Interviewer: The target is methylated-DNA--protein-cysteine methyltransferase from a Magnetococcales bacterium.

Its sequence is: MPLLKTKSGEISYQVKAGALTRLTWGNEYAKNCEDVNVSLELKNYFAGTLKKFNSKVEPEGTIFQKKVWQALLDIPYGTLVTYKDIAKKVNSHPRAVGGAVGKNPIPIIIPCHRVVGSNGALTGFSGGNGLPTKEILIQHEQQNINKEK

The starting minibinder is: MSELEKVFDKFDKEFDEIYKKDLKGANYDELLEAYSRLFKRYKKDYPELFKLVDKDELFDFLLFSFKEKVEEYLGIGEEDINEEEFYKKLFA

Co-folded model of the target and the binder:
Amino acid sequence: MPLLKTKSGEISYQVKAGALTRLTWGNEYAKNCEDVNVSLELKNYFAGTLKKFNSKVEPEGTIFQKKVWQALLDIPYGTLVTYKDIAKKVNSHPRAVGGAVGKNPIPIIIPCHRVVGSNGALTGFSGGNGLPTKEILIQHEQQNINKEK
Amino acid sequence: MSELEKVFDKFDKEFDEIYKKDLKGANYDELLEAYSRLFKRYKKDYPELFKLVDKDELFDFLLFSFKEKVEEYLGIGEEDINEEEFYKKLFA
């Protein structure tokens, strides 16, 4: 089953044609076919040993949203950037970026949790239990940034 | 880009001024109506800018910006605004 129990909560994911399309907190996709490589990478991420996902993603969205999500994929593990930083990179306004970041259909793997407000404020995360889940992901990466395999 | 950013920031600030002056105690529908009216005025006042702006980018900005106003002024922890209704109100 594409269903994992993690410290951030129970997650399920959807793969179509070899690429991730959705990830959510809950069991929505638990009846779908499992991709054993995706499940292994998620297990290793939460173990603190995987710093970069090699799983292919094909999120559905507008051209603008996909441009923003692609910029998120470039944020290194254990680092934080601002909505303004991403807006500069994609030649847009921070609020438009905030809209696109909030629509991320594949959280964790497309690392929207690594984007924060200019004062470090944890805003705009709606996955799991919202801001507490975002905090868990940020702290997880900080705690494990120097851990090898 | 910087022109678009300036106009979006001005719009956001002007809505706050309208709220403080005219909309204290407003409900959701009254906020949406006022927000839509202000946007339509900006579209009229900056026709070349809004002709060139990416419509999906504009929609994401407006939706996120309005969600922030709803949370600030009404205290509603809404997970979503009805996006079809919102689109229709602003662009119909």

Designer: Every structure and outcome here is a computed prediction, with no binding measurement behind it.

Interviewer: The first round is F61D/E68Q. On binder helix 4, Phe61 rests against the target's His93, Arg95 and Ala96, and Glu68 forms a salt bridge with that arginine. What happens?

Designer: Computed binding goes down sharply, and the binder has no reliable placement. Aspartate probably covers that patch poorly compared with an aromatic ring, while glutamine lacks the charge to pair with arginine. Either could be responsible. The starting design remains the parent sequence, on which further mutations are made.

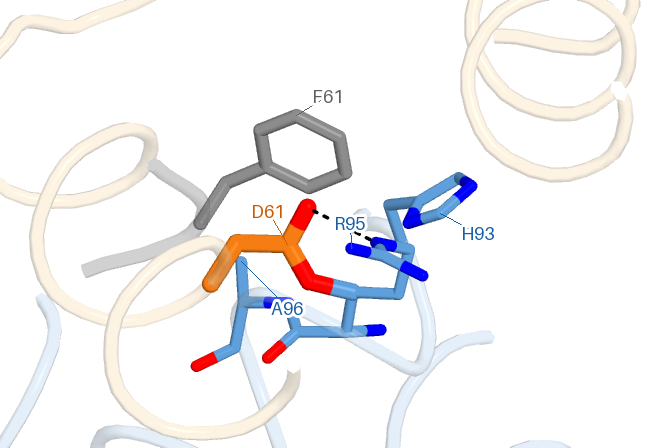
F61D beside target His93, Arg95 and Ala96, with the old side chain gray, the new one orange and target residues blue. Dashes in these pictures mark polar contacts in a single prediction; the text counts only contacts that most of the models share.

Interviewer: What about E57N? Binder Glu57, also on helix 4, lies against target Phe64 and hydrogen bonds to target Ser92.

Designer: It is predicted to destabilize the complex severely, leaving the new contacts uncertain. Asparagine is shorter and neutral, so it may be unable to reach the serine while staying against the ring.

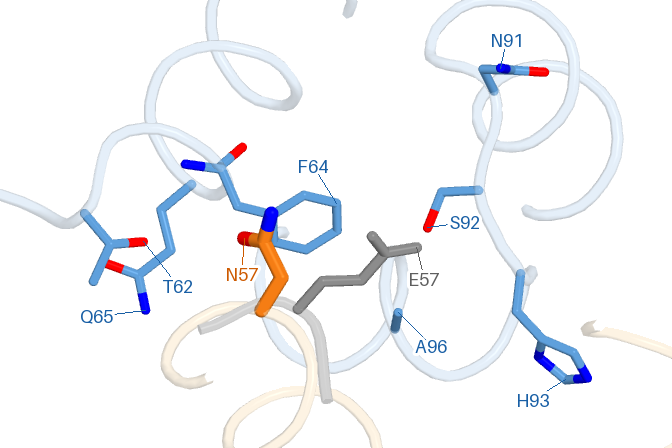
E57N overlaid on the parent sequence's pose, near target Phe64, Ser92 and His93.

Interviewer: Next is M1L/E57I. Binder Met1 has no steady target contact, while Glu57 has those same two partners.

Designer: Computed binding falls steeply, with no dependable arrangement of the chains. Isoleucine might suit the target's phenylalanine, but its side chain cannot hydrogen bond. That is the likelier cause, though M1L is not tested separately.

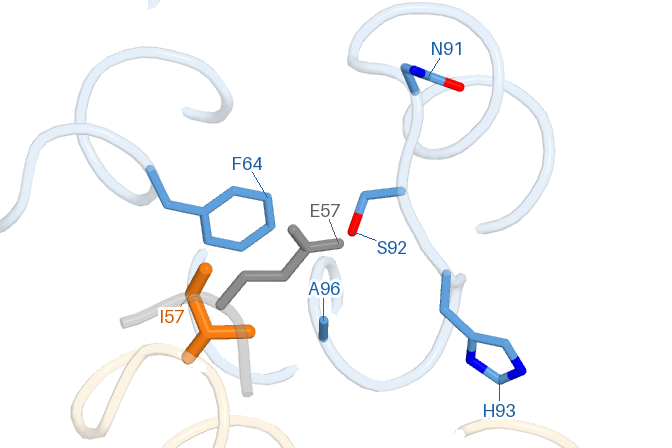
E57I near target Phe64, Ser92 and Ala96.

Interviewer: E57D/D60Y shortens Glu57 and replaces binder Asp60, which touches target Phe64 and Gly99 and hydrogen bonds to Gln65. How does it fare?

Designer: The pair is predicted to destabilize the complex greatly, and no trustworthy pose emerges. Aspartate keeps the charge at 57 with less reach, and tyrosine may crowd the site at 60. Their effects cannot be separated.

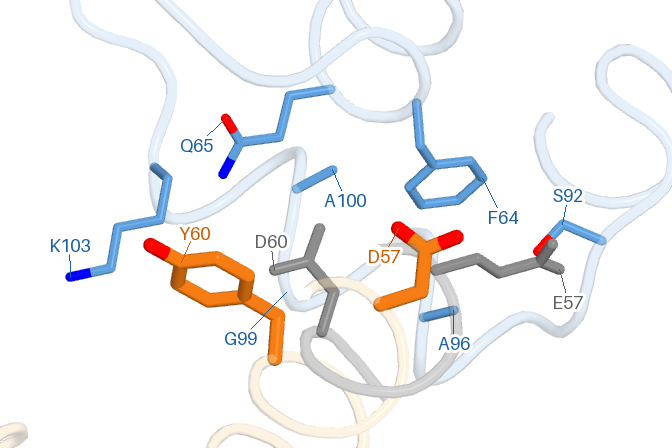
E57D/D60Y among target Phe64, Gln65, Ser92 and Gly99.

Interviewer: And F8E/E57R? Besides Glu57, this changes Phe8 on binder helix 1, which leans on target His93.

Designer: Computed binding goes far down, and the binder's position is unresolved. A charged group replaces the nonpolar contact at 8, and a longer, positive residue replaces the hydrogen bond acceptor at 57. Both plausibly hurt.

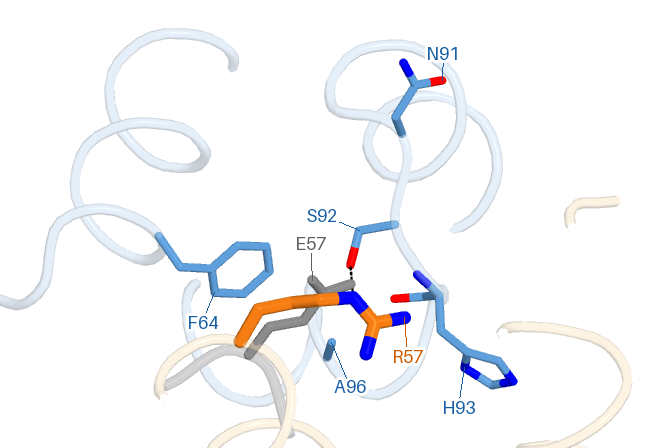
E57R beside target Phe64, Ser92 and His93.

Interviewer: E57F puts an aromatic ring where binder Glu57 meets target Phe64 and Ser92. What is the result?

Designer: A large predicted destabilization, without a credible docking arrangement. Any ring stacking apparently fails to make up for the lost carboxylate. The parent sequence keeps Glu57.

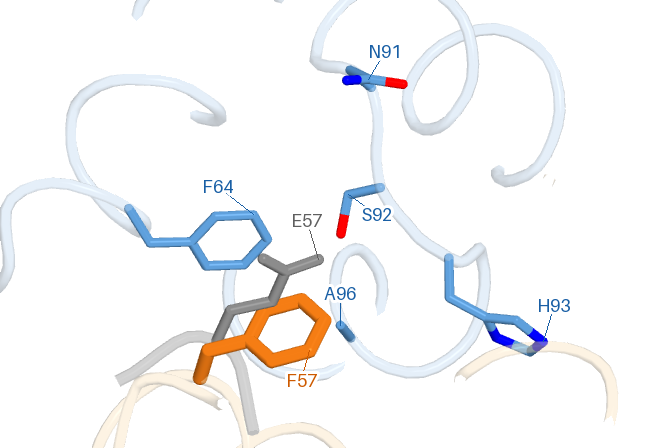
E57F near target Phe64, Asn91 and Ser92.

Interviewer: Now F64G/E83Y. The binder's own Phe64, on helix 4, covers target Arg95, Gly98 and Gly99. Its Glu83, on helix 5, forms a salt bridge with target Lys103.

Designer: Computed binding goes down, though less drastically than in earlier rounds, and the pose is uncertain. Glycine removes the covering side chain and may loosen the helix, while tyrosine gives up the charge pair. Either might explain the loss.

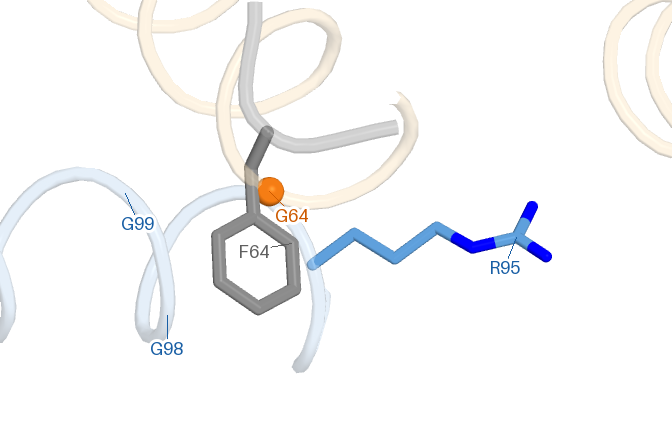
F64G opposite target Arg95, Gly98 and Gly99.

Interviewer: What does F8Q/F61K do? Both binder phenylalanines touch target His93, and Phe61 also meets Arg95 and Ala96.

Designer: It is predicted to destabilize the complex heavily, and the contacts cannot be read reliably. The histidine presumably loses its nonpolar neighbors, and lysine may be repelled by the target's arginine.

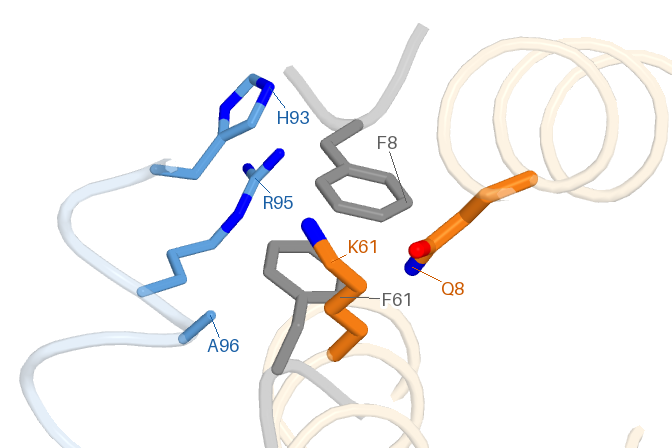
F8Q/F61K around target His93, Arg95 and Ala96.

Interviewer: Then comes E57K/F64N, changing the binder residue facing target Phe64 and Ser92 and the one over target Arg95, Gly98 and Gly99.

Designer: Computed binding drops, with no settled pose. Charge reversal at 57 and lost nonpolar surface at 64 are plausible causes. The contacts do not explain why this is milder than the other rounds that replace Glu57. The parent sequence is still the starting one.

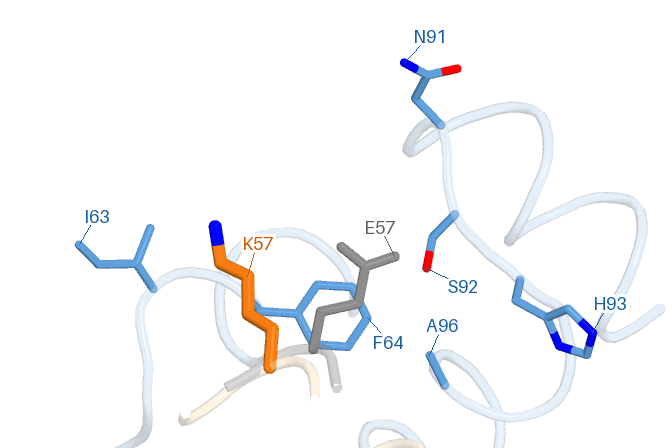
E57K superimposed on the parent sequence's pose, near target Phe64, Ser92 and His93.

Interviewer: How about F8L/V53I? Binder Phe8 contacts target His93, and binder Val53 sits in a loop without a consistent target partner.

Designer: This is predicted to stabilize the complex, and both mutations enter the parent sequence. Leu8 still rests on the histidine, and Ile53 gains no steady contact. Leucine may fit more comfortably, or isoleucine may support the binder's fold, but the contacts do not distinguish these possibilities.

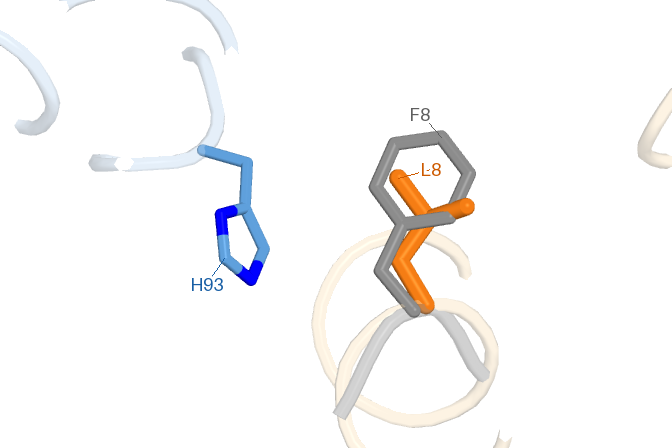
F8L next to target His93.

Interviewer: L4K changes Leu4 on binder helix 1, which has no lasting contact with the target. What follows?

Designer: Computed binding goes up. Lys4 hydrogen bonds to the backbone of target Asn91, probably because its long, flexible side chain can bring an amino group to a carbonyl oxygen. As a lone mutation it earns the credit, and it is carried forward.

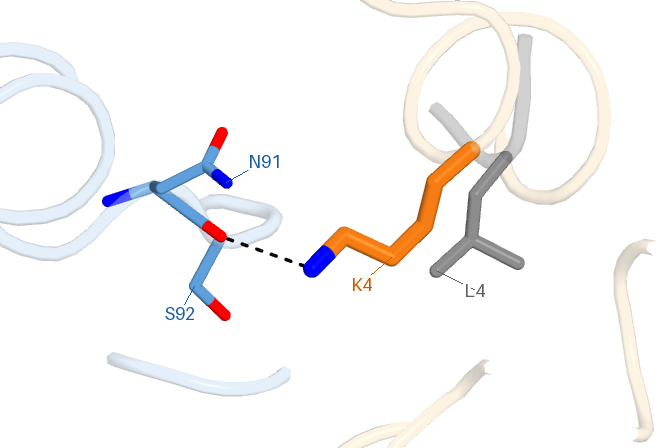
L4K beside target Asn91 and Ser92.

Interviewer: Next, I18L/F61M. Ile18, on binder helix 1, has no regular target partner, and Phe61 sits on target His93, Arg95 and Ala96.

Designer: Computed binding goes down markedly from the new parent sequence. Leu18 makes no steady contact either. Met61 touches the same target residues, but binder Lys4 loses its hydrogen bond to target Asn91. A flexible methionine may seat the binder less precisely than a flat ring, although Leu18 could also shift helix 1.

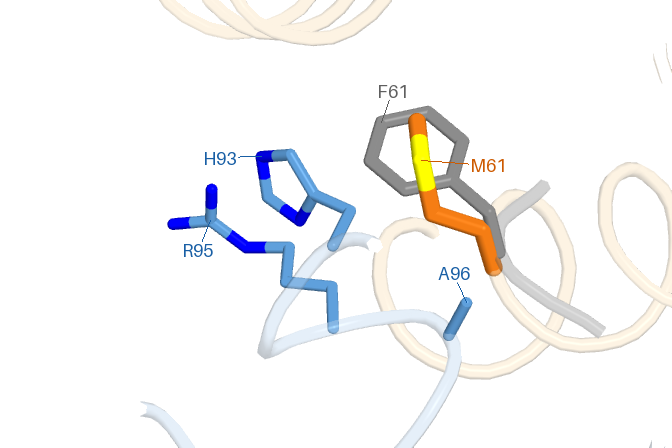
F61M against target His93, Arg95 and Ala96.

Interviewer: What about D12Y/F64L? Asp12, on binder helix 1, has a salt bridge to target Arg95, and binder Phe64 lies over that arginine, Gly98 and Gly99.

Designer: The pair is predicted to stabilize the complex and joins the parent sequence. Tyr12 both hydrogen bonds to Arg95 and lies against it, while Leu64 keeps the phenylalanine's partners. Arginine offers a broad surface as well as a charge, so tyrosine may use more of it than aspartate does. Still, neither mutation can be credited alone.

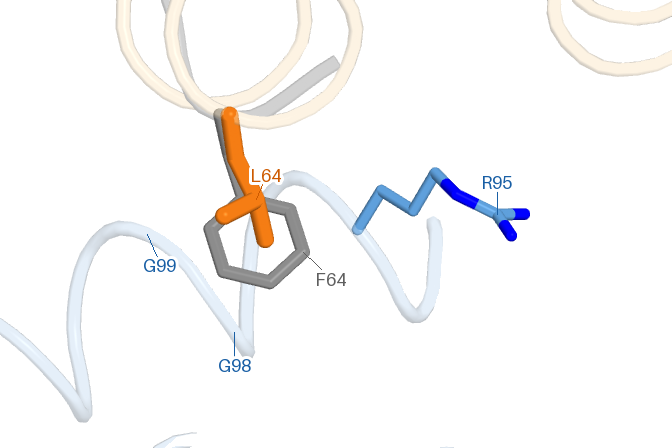
F64L over target Arg95, Gly98 and Gly99.

Interviewer: L23I/F61M pairs a change at binder Leu23, a helix 1 residue with no steady target contact, with replacement of the ring on target His93, Arg95 and Ala96.

Designer: Computed binding plunges, and the binder cannot be placed with confidence. Losing the ring is again the natural suspect, though the branched isoleucine might also disturb its helix. Neither mutation is kept.

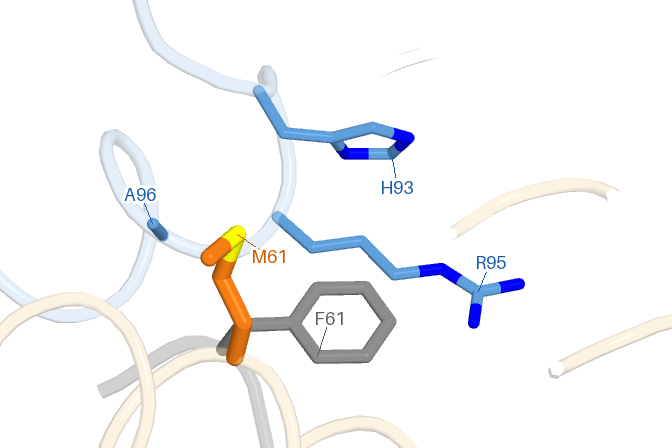
F61M with target His93, Arg95 and Ala96 alongside.

Interviewer: And D56E/E68I? On binder helix 4, Asp56 touches target Thr62, while Glu68 now lies along target Arg95 as well as pairing with its charge.

Designer: This is predicted to destabilize the complex substantially, so the parent sequence stands. Glu56 keeps the threonine contact and adds a hydrogen bond to the backbone of target Ile63. Ile68, however, has no steady contact, and binder Tyr12 loses its hydrogen bond to Arg95, although binder Asp9 gains a salt bridge there. The losses around the arginine seem to outweigh both gains.

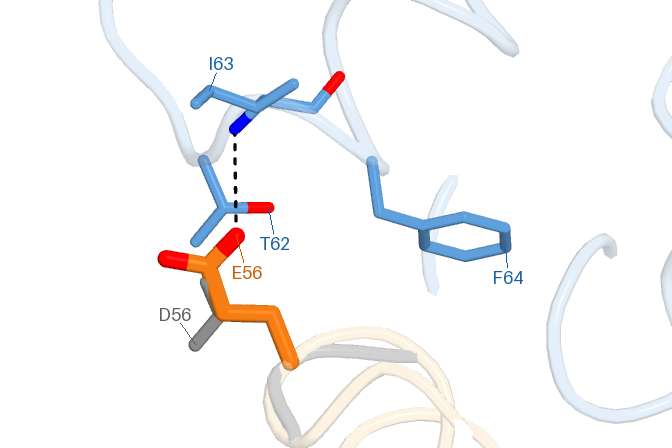
D56E near target Thr62, Ile63 and Phe64.

Interviewer: What happens with F61M/L64F? Binder Phe61 contacts target His93, Arg95 and Ala96, and binder Leu64 contacts target Arg95, Gly98 and Gly99.

Designer: Computed binding goes down a long way, and the pair is dropped. Both new residues keep those partners, so the contacts alone do not explain it. Every round with Met61 fares badly, which suggests that the ring's shape matters, but that mutation never appears by itself.

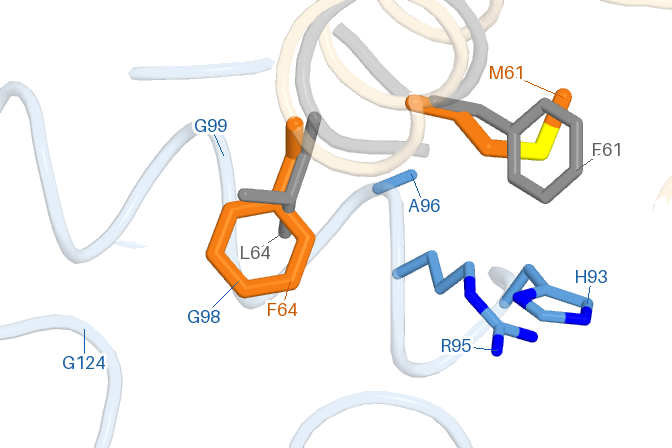
F61M/L64F beside target His93, Arg95, Ala96, Gly98 and Gly99.

Interviewer: Which design comes out best overall?

Designer: The one carrying L4K/F8L/D12Y/V53I/F64L, whose computed binding is far above that of the starting design and whose interface is confidently predicted.

Its sequence is: MSEKEKVLDKFYKEFDEIYKKDLKGANYDELLEAYSRLFKRYKKDYPELFKLIDKDELFDFLLLSFKEKVEEYLGIGEEDINEEEFYKKLFA

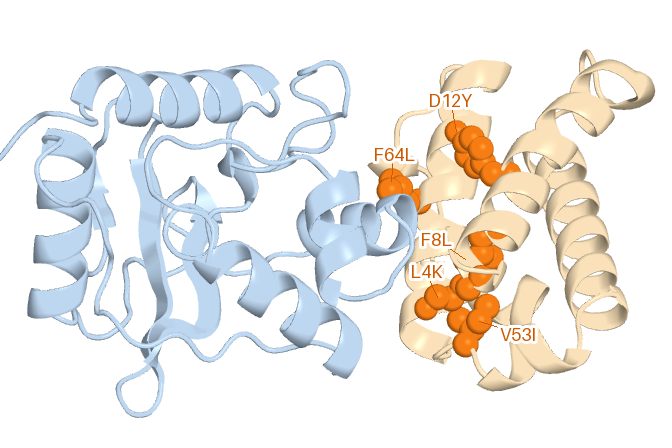
The whole final complex, with the target pale blue, the binder pale orange and side chains that differ from the start as orange spheres.

Interviewer: What does this target want from a binder?

Designer: The predictions favor an interface built on binder helix 4, with glutamate at 57 reaching target Phe64 and Ser92, and phenylalanine at 61 covering target His93, Arg95 and Ala96. Position 64 suits a sizable nonpolar residue such as leucine, probably because the target's glycines leave an open surface. Around these, the best design keeps acidic residues: Asp56 by target Thr62, Asp60 by Gln65, Glu68 by Arg95 and, from helix 5, Glu83 by Lys103. Their individual importance is less certain, since each changes only alongside another mutation.

On helix 1, the predictions favor lysine at 4 for the backbone of target Asn91. The best design also has leucine at 8 and a hydrogen-bonding aspartate at 9 against target His93, and tyrosine at 12 against target Arg95.

They argue against replacing Glu57 or Phe61, putting polar residues at 8 or 64, or cutting 64 down to glycine. They also suggest keeping both nonpolar cover and an acidic partner at 68 for target Arg95, since a new hydrogen bond elsewhere may not repay a loss there.